Designing a minibinder for a tyrosine-type recombinase/integrase

The target is a tyrosine-type recombinase/integrase from Pseudomonadota, possibly a single domain of it.

Target sequence: MGDFMATLRATPGVSARCLEFVILTAARSGEARGATWEEIDLRRAIWAIPGDRMKAKKEHRVPLSSSAVALLKSMERQPHQDLVFPSPRSGGALSDMSLLELMRRQRLEATPHGFRSTFRDWASEHTNYPRELAEVALAHIKSDATEAAYWRSDVLEKRREMMNEWANFLKEKKYD

Starting binder, the first template: QPPEVNENGDVLLDVLDITAINEDGKILTLTVKVYRDAKTGEVYFQPDSKEKYDDDDYPVLYEAAVKRYYQ

Predicted starting complex, target first:
């Protein structure tokens, strides 16, 4: 994982920054590719995705790790550009295949969705966080109304702690 | 015949009608335009349809497009 992230960080371009953001936040590719600066509060380190952009049709607040904030601060802001990760070709959102093309060119043997599974597995196997906390971070729909009301009360700061630990895990290199 | 180009001057190389089957057995269809970037020379694939699939479906569609184009 660390070698993958080091390669990705060294790769220039908006697609590389967007993929890095997807991995750091455990977001869906389409959520990150469509992110706007209006959705980002850097002072509070929160990315608020409106419900009409979510699969679940419910607003999703994403706590930003220190690494995610640093990545966003490194982005060059352009006048009249609302997108965080604008396509250099169109000025609009990166296409549904842009991150897949990036990974193919860099010979990275993963998919953006595969990192969400890696995140869930990491949370289960290498942390003491409740499984439900990782499900909230992945924006999964809860079937139990009582459980949904409980988690709606906000575990945002616990999720931020978890996402900071995730960012640190992504920096670790495994031995050969 | 002169090649078709898009707004950026990228040359249209092909138009692919992709069919793929996801892990649930659902048949997915997508039209994909293939361009050569005028500035970098890189080949890229642009979905050209109003259908939007889940993020999980785009890897299989992308692999089908790559296989079709590079065979």

Every structure and effect on binding described here is a computed estimate, and none has been measured.

Q: Round 1 makes the binder replacements Leu30Ala, Val43Glu and Pro47Met. Leu30 grazes target Met97, Pro47 rests against it, and the Val43 backbone hydrogen-bonds to target Arg105. How does the variant fare?

A: It ranks far lower, with no reliable binding position, so the template stays. Reshaping the nonpolar cover over Met97 may be costly, although the simultaneous new charge at 43 could also be responsible.

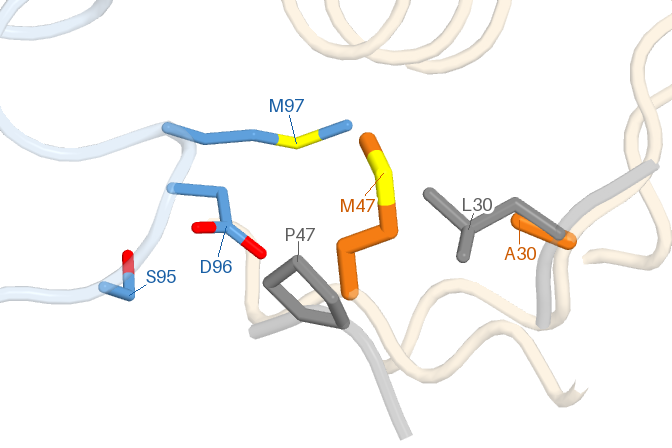
Pro47Met and Leu30Ala overlaid on the template near target Ser95, Asp96 and Met97, with old side chains gray, new ones orange and target residues blue. The close-ups each come from a single predicted structure, whose polar contacts are dashed; some don't hold up in repeat predictions, and the text doesn't count them.

Q: Round 2 tries Tyr44Glu, Tyr62Asn and Tyr70Phe. Tyr44 lies against target Arg89, helical Tyr62 spans target Met97, Leu100, Glu101 and Arg104, and Tyr70 brushes Arg104. What happens?

A: Predicted affinity falls sharply, and the template is kept. The variant cannot be placed with confidence. Asparagine is probably too small and polar to cover the surface under Tyr62, though position 44 loses its ring too.

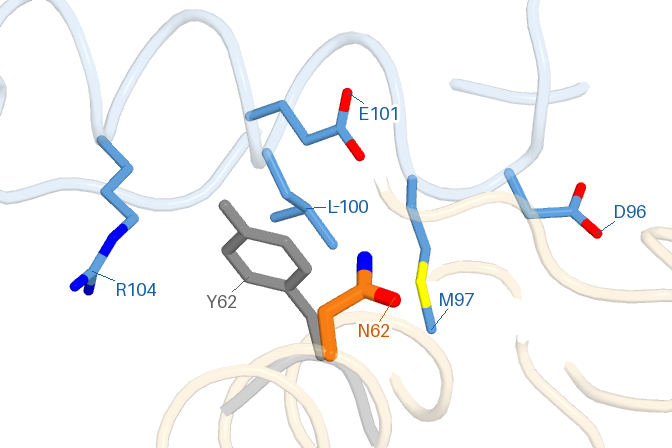
Tyr62Asn overlaid on the template near target Met97, Leu100, Glu101 and Arg104.

Q: Round 3 makes one replacement, Ile21Thr, at a first-strand position with no lasting contact with the target. What is the effect?

A: It is predicted to be beneficial and enters the template. Thr21 also stays clear of the target. Elsewhere, binder Asn8 loses its hydrogen bond to the target Arg89 backbone, and binder Asp55 comes near the like-charged target Asp96. These contacts do not explain the gain.

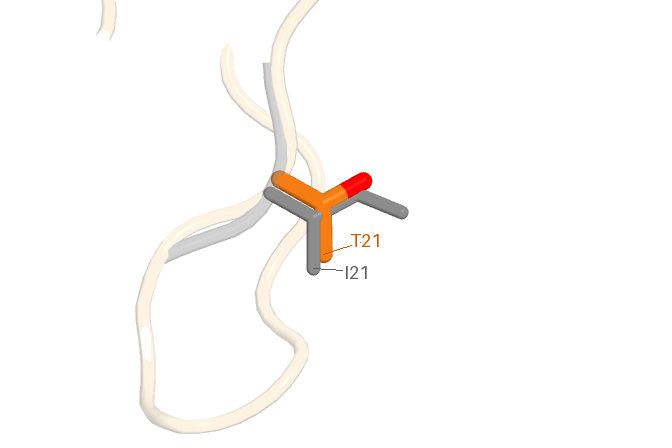
Ile21Thr, with no target residue close enough to draw.

Q: Round 4 combines Phe45Asn, Asp54Glu and Tyr58Lys. Phe45 touches target Glu101 and hydrogen-bonds to it through the backbone, while Asp54 pairs with target Lys55. Tyr58 hydrogen-bonds to target Asp96 and lies over Asp96 and Met97. How does this compare?

A: The set is computed to be strongly unfavorable and is dropped. No dependable pose emerges. Lysine could in principle pair with Asp96, but removing both aromatic rings probably costs too much contact surface.

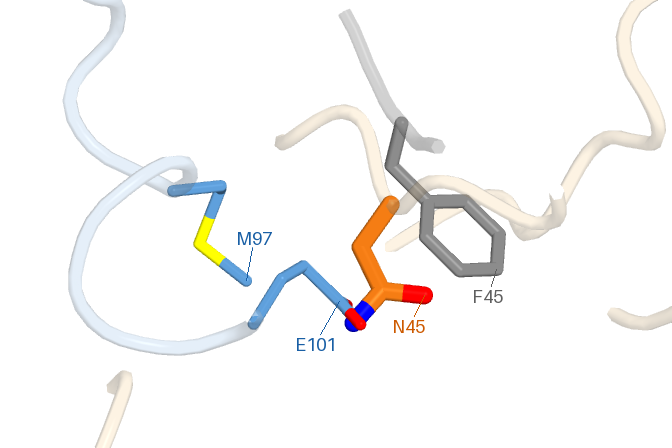
Phe45Asn beside target Met97 and Glu101.

Q: Round 5 tests Glu42Lys, Lys52Arg, Tyr62Phe and Val66Ile. Glu42 forms a salt bridge with target Arg105, and Lys52 forms one with target Asp96 while lying near target Arg33. Tyr62 covers its patch from Met97 to Arg104, and Val66 meets Arg104. What follows?

A: The variant is predicted to bind much worse, with an uncertain placement, and the template stands. Charge reversal at 42 is a natural suspect, since lysine should repel Arg105, but the milder replacements are not tested separately.

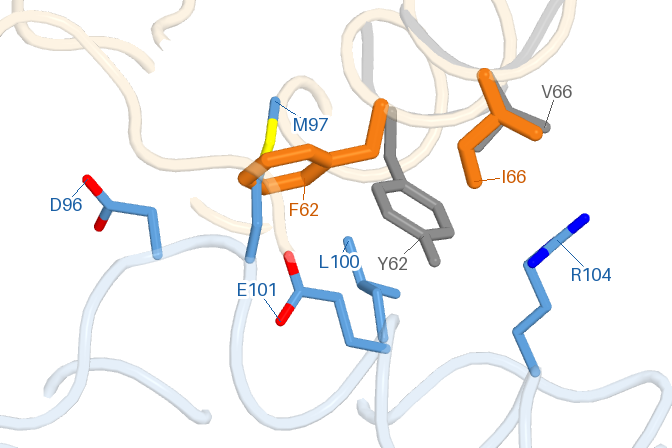
Tyr62Phe and Val66Ile overlaid on the template near target Met97, Leu100, Glu101 and Arg104.

Q: Round 6 brings Gln46Ala, Lys52Asn and Asp56Asn. Gln46 skims target Ser95, Lys52 pairs with target Asp96, and Asp56 sits against target His113 and hydrogen-bonds to it. What is the result?

A: The combination is predicted to be highly deleterious and is set aside. Its position on the target is unresolved. Neutralizing 52 and 56 may weaken their polar pairings, and asparagine accepts hydrogen bonds less strongly than aspartate.

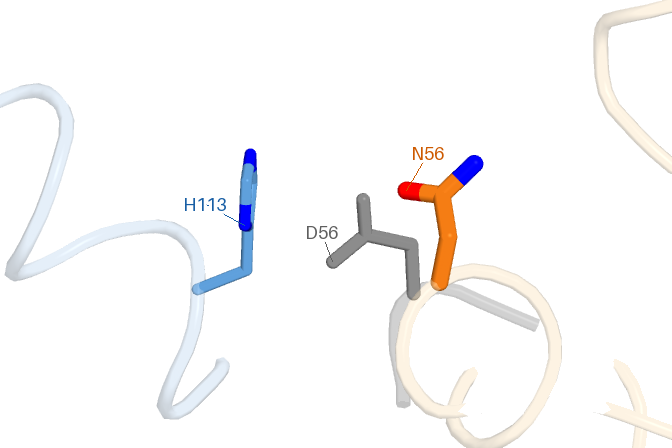
Asp56Asn overlaid on the template beside target His113.

Q: Round 7 introduces Asn8His, Gln46His and Asp54Asn. Asn8 leans on target Arg89, Gln46 lightly touches target Ser95, and Asp54 makes a salt bridge with target Lys55. Where does the variant rank?

A: It ranks far below the template, which remains in place. With no trustworthy pose, the cause is unclear: the histidine rings may fit poorly, or the lost negative charge may matter.

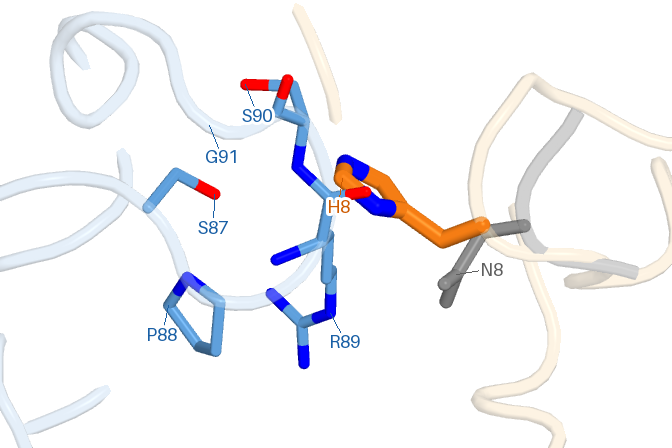
Asn8His overlaid on the template beside target residues Ser87 through Gly91, including Arg89.

Q: Round 8 makes Glu23Ser, Thr31Ile, Tyr58Trp and Pro59Thr. Glu23 and Thr31 have no regular target partner. In the helix, Tyr58 covers target Asp96 and Met97 and hydrogen-bonds to Asp96, while Pro59 meets target Leu100 and Thr111. What happens?

A: Predicted affinity rises, and all four replacements join the template. Trp58 covers the same residues without the hydrogen bond, Thr59 keeps proline's partners, and Ser23 and Ile31 stay off the target. Binder Phe45 now rests on Met97, and Asn8 regains its bond to the target Arg89 backbone. The salt bridges of binder Lys52 and Asp54 disappear, as does the bond from binder Asp55 to the target Gly30 backbone.

Broader nonpolar contact around Met97 may outweigh these polar losses, but no single replacement can take the credit. The Lys52 and Asp54 bridges appear dispensable, which makes their loss a weaker explanation for rounds 6 and 7.

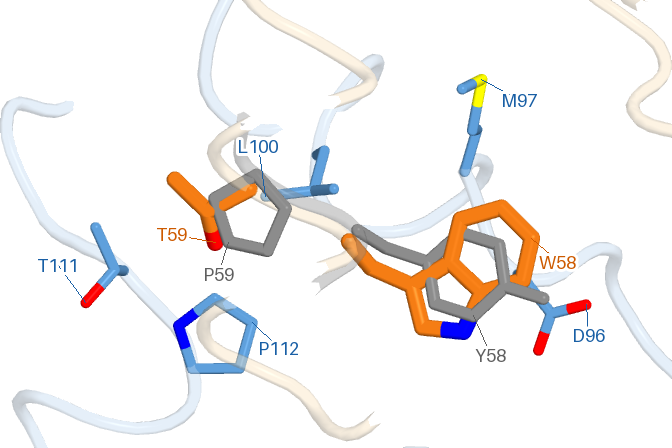
Tyr58Trp and Pro59Thr with target Asp96, Met97, Leu100, Thr111 and Pro112.

Q: Round 9 tries Val43Gln, Gln46Asn and Asp55Asn. Val43 and Gln46 make only glancing contact with target Arg105 and Ser95, respectively. Asp55 sits against target Ser29 and hydrogen-bonds to its backbone. How does the design respond?

A: It is predicted to bind far worse and is not kept. No convincing complex forms. A carboxylate is a good partner for a backbone NH, so neutralizing Asp55 may loosen this contact, though the strand replacements could contribute.

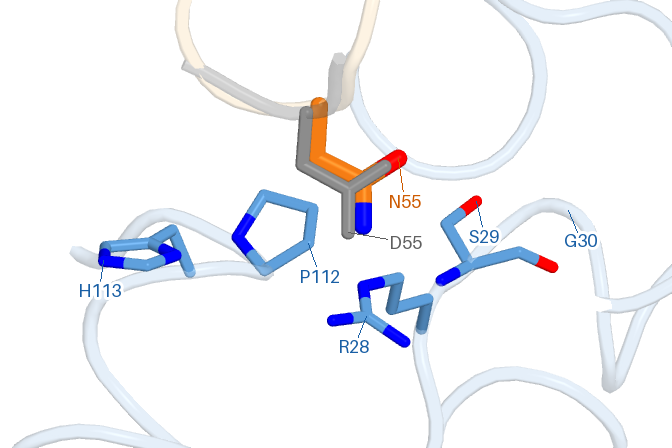
Asp55Asn overlaid on the template near target Arg28, Ser29, Gly30 and His113.

Q: Round 10 combines Asp14Lys, in the first strand, with Ala38Lys and Glu51Ile, in loops. None of the old residues consistently touches the target. What is the effect?

A: The set is computed to be favorable and is carried into the template. The new residues also stay off the target, so contacts offer no explanation. The binder becomes less negative overall, which might affect its fold or long-range electrostatics.

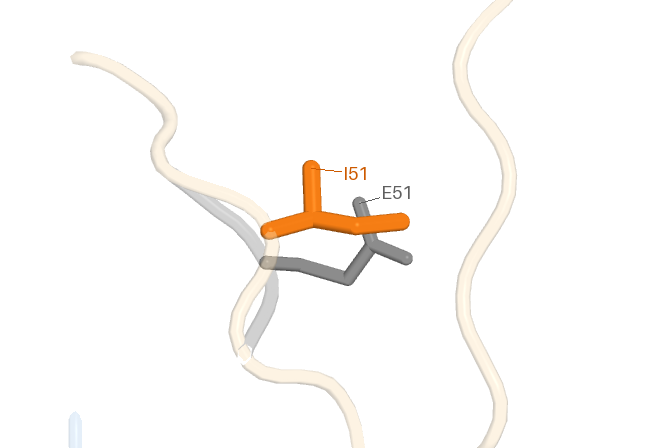
Glu51Ile, with no target residue near enough to show.

Q: Round 11 tests Val43Glu, Phe45Leu, Tyr62Asn and Tyr70His. Val43 now has no persistent target contact, Phe45 lies on target Met97, Tyr62 spans Met97, Leu100, Glu101 and Arg104, and Tyr70 rests on Arg104. What follows?

A: Predicted affinity drops steeply, leaving the template unchanged. The binding position is again uncertain. Smaller side chains at 45 and 62 would probably uncover Met97, although Val43Glu also appeared in the losing variant of round 1.

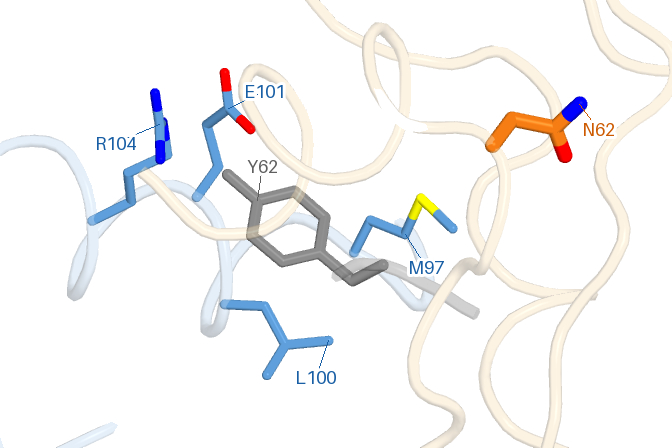
Tyr62Asn overlaid on the template against target Met97, Leu100, Glu101 and Arg104.

Q: Round 12 makes Glu42Gly, Val43Glu and Tyr70Phe. Glu42 pairs with target Arg105, Val43 is off the target, and Tyr70 meets target Arg104. How does the variant rank?

A: It ranks much lower, lacks a credible pose and is discarded. Moving the acid one place along a strand probably cannot preserve the salt bridge, because neighboring side chains point in opposite directions. Glycine may also loosen the strand.

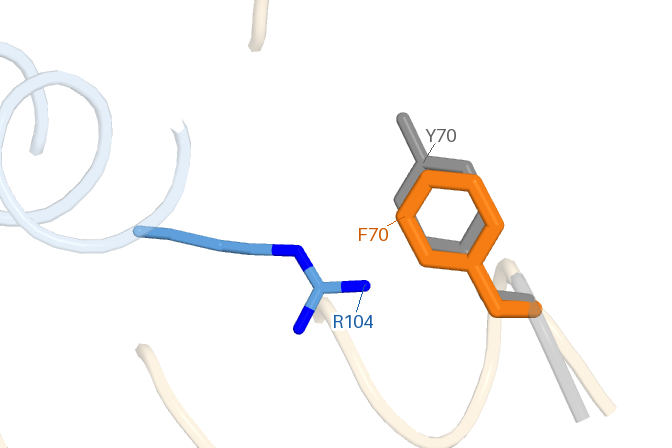
Tyr70Phe overlaid on the template beside target Arg104.

Q: Round 13 brings Asp10Glu, Glu42Leu, Phe45Glu and Asp55Ala. Asp10 grazes target Arg89, Glu42 pairs with target Arg105, Phe45 covers target Met97, and Asp55 bonds to the target Ser29 backbone. What is the result?

A: These replacements are predicted to be severely deleterious, and the template holds. No reliable placement is found. Leucine and alanine cannot make the acids' polar contacts, while glutamate at 45 would put a charge beside nonpolar Met97 and acidic Glu101. Any of these could contribute.

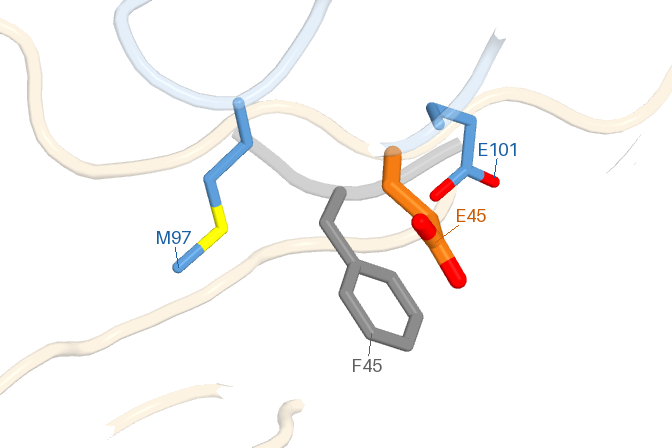
Phe45Glu overlaid on the template near target Met97 and Glu101.

Q: Round 14 combines Tyr44Gln, Trp58Asn, Tyr62Phe and Val66Gln. Tyr44 lies along target Arg89, Trp58 covers target Asp96 and Met97, Tyr62 spans Met97 to Arg104, and Val66 touches Arg104. What happens?

A: The variant is computed to be very unfavorable and is left behind, its pose unresolved. Polar amides probably make poor substitutes for the rings and valine. Tyr62Phe again comes with other replacements, so the value of the tyrosine hydroxyl remains unknown.

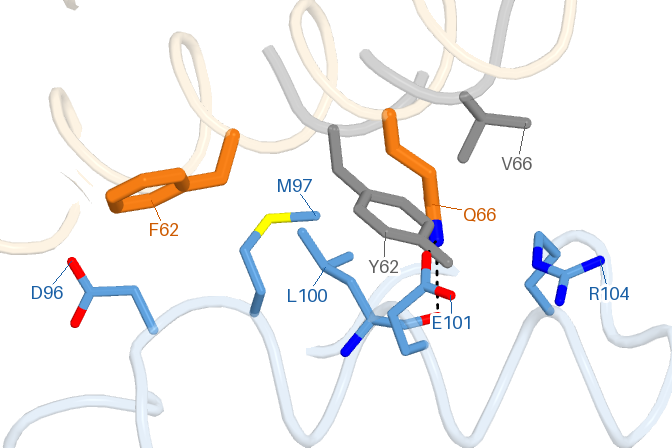
Tyr62Phe and Val66Gln with target Asp96, Met97, Leu100, Glu101 and Arg104.

Q: Round 15 introduces Glu42Tyr, Leu61Lys and Val66Pro. Glu42 forms its salt bridge with target Arg105, while in the helix Leu61 brushes target Met97 and Val66 meets target Arg104. How does this compare?

A: Predicted binding is far worse, with no well-defined complex, and the template stays. Tyrosine cannot supply the salt bridge, and proline within a helix removes a backbone hydrogen bond, possibly bending the segment that faces the target.

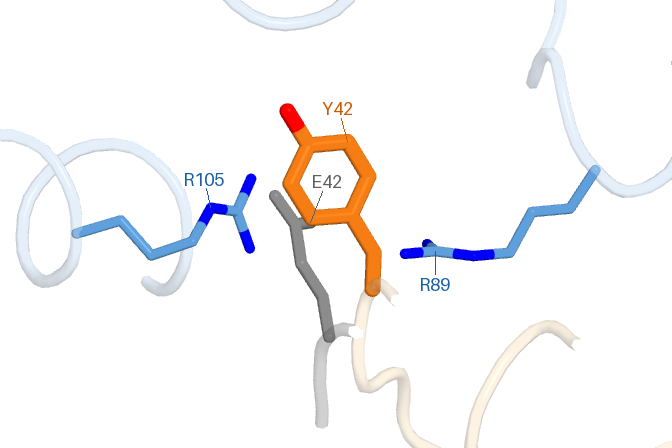
Glu42Tyr overlaid on the template near target Arg89 and Arg105.

Q: Round 16 tries Tyr44Asn, Phe45Arg and Asp55Tyr. Tyr44 rests on target Arg89, Phe45 on target Met97, and Asp55 hydrogen-bonds to the target Ser29 backbone. Where does the variant rank?

A: It ranks far lower and is not adopted. Its placement is unreliable. The strand loses both aromatic side chains, and a bulky tyrosine may not fit where the small acid sits beside Ser29.

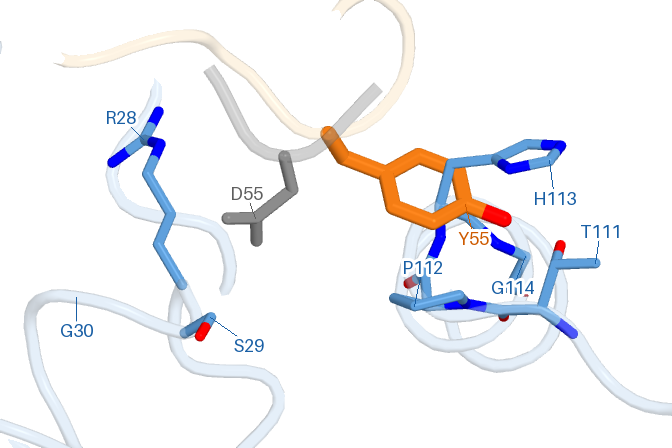
Asp55Tyr overlaid on the template near target Arg28, Ser29, Gly30 and His113.

Q: Round 17 makes Val43Ala, Gln46Tyr and Tyr70Gly. Val43 has no lasting target contact, Gln46 skims target Ser95, and Tyr70 lies against target Arg104. What is the effect?

A: Predicted affinity falls, though less steeply than in the other losing rounds, and the template is retained. Ala43 grazes target Arg105 and Tyr46 settles against Ser95, but Gly70 loses touch with Arg104. The lost ring, along with glycine's poor fit to helices, may outweigh the new contacts.

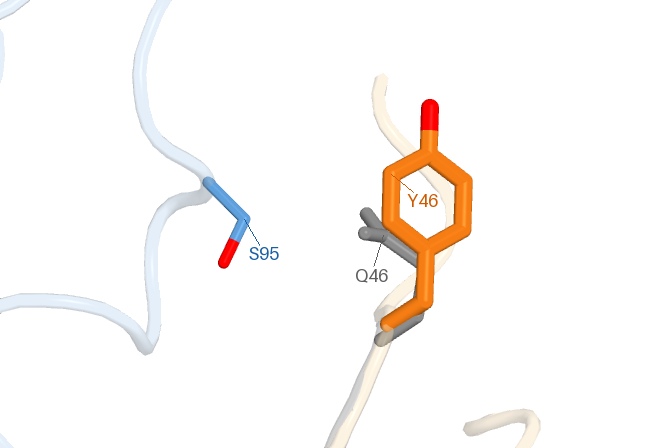
Gln46Tyr beside target Ser95.

The best design overall is the template from round 10, carrying Asp14Lys, Ile21Thr, Glu23Ser, Thr31Ile, Ala38Lys, Glu51Ile, Tyr58Trp and Pro59Thr. It ranks far higher than the start, and its interface is predicted with confidence.

Final binder: QPPEVNENGDVLLKVLDITATNSDGKILTLIVKVYRDKKTGEVYFQPDSKIKYDDDDWTVLYEAAVKRYYQ

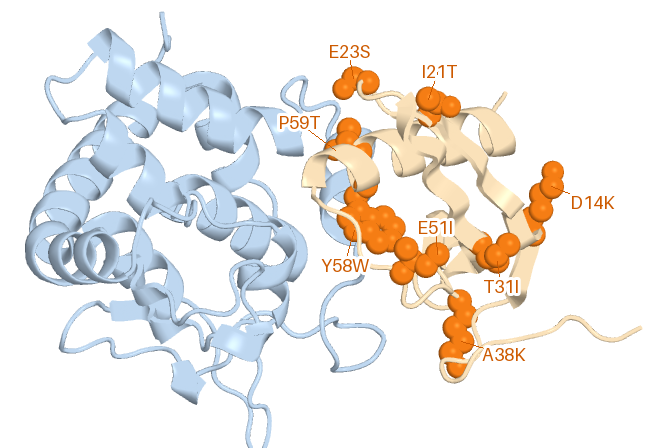
The whole final complex, with the target pale blue, the binder pale orange and side chains that differ from the start as orange spheres.

The predictions favor a binder that covers target Met97 and Leu100 with aromatic and other uncharged side chains. Binder Phe45, Pro47, Trp58 and Tyr62 surround Met97, while Thr59 and Tyr62 meet Leu100. Tyr62 also reaches target Glu101 and joins Val66 and Tyr70 along target Arg104.

Around this core, the predictions favor acids at binder 37 and 42 to pair with target Arg89 and Arg105, with Tyr44 and Asn8 also holding Arg89. Small acids at binder 55 and 56 meet the target Ser29 backbone and His113, respectively. Positions away from the target are worth varying too, since every gain includes such a replacement.

The predictions argue against small or charged substitutes for the interface rings, loss of the acid at 42 or 55, and proline or glycine in the contacting part of the helix. Every losing variant combines several replacements, so these cautions are firmer as a pattern than for any single position.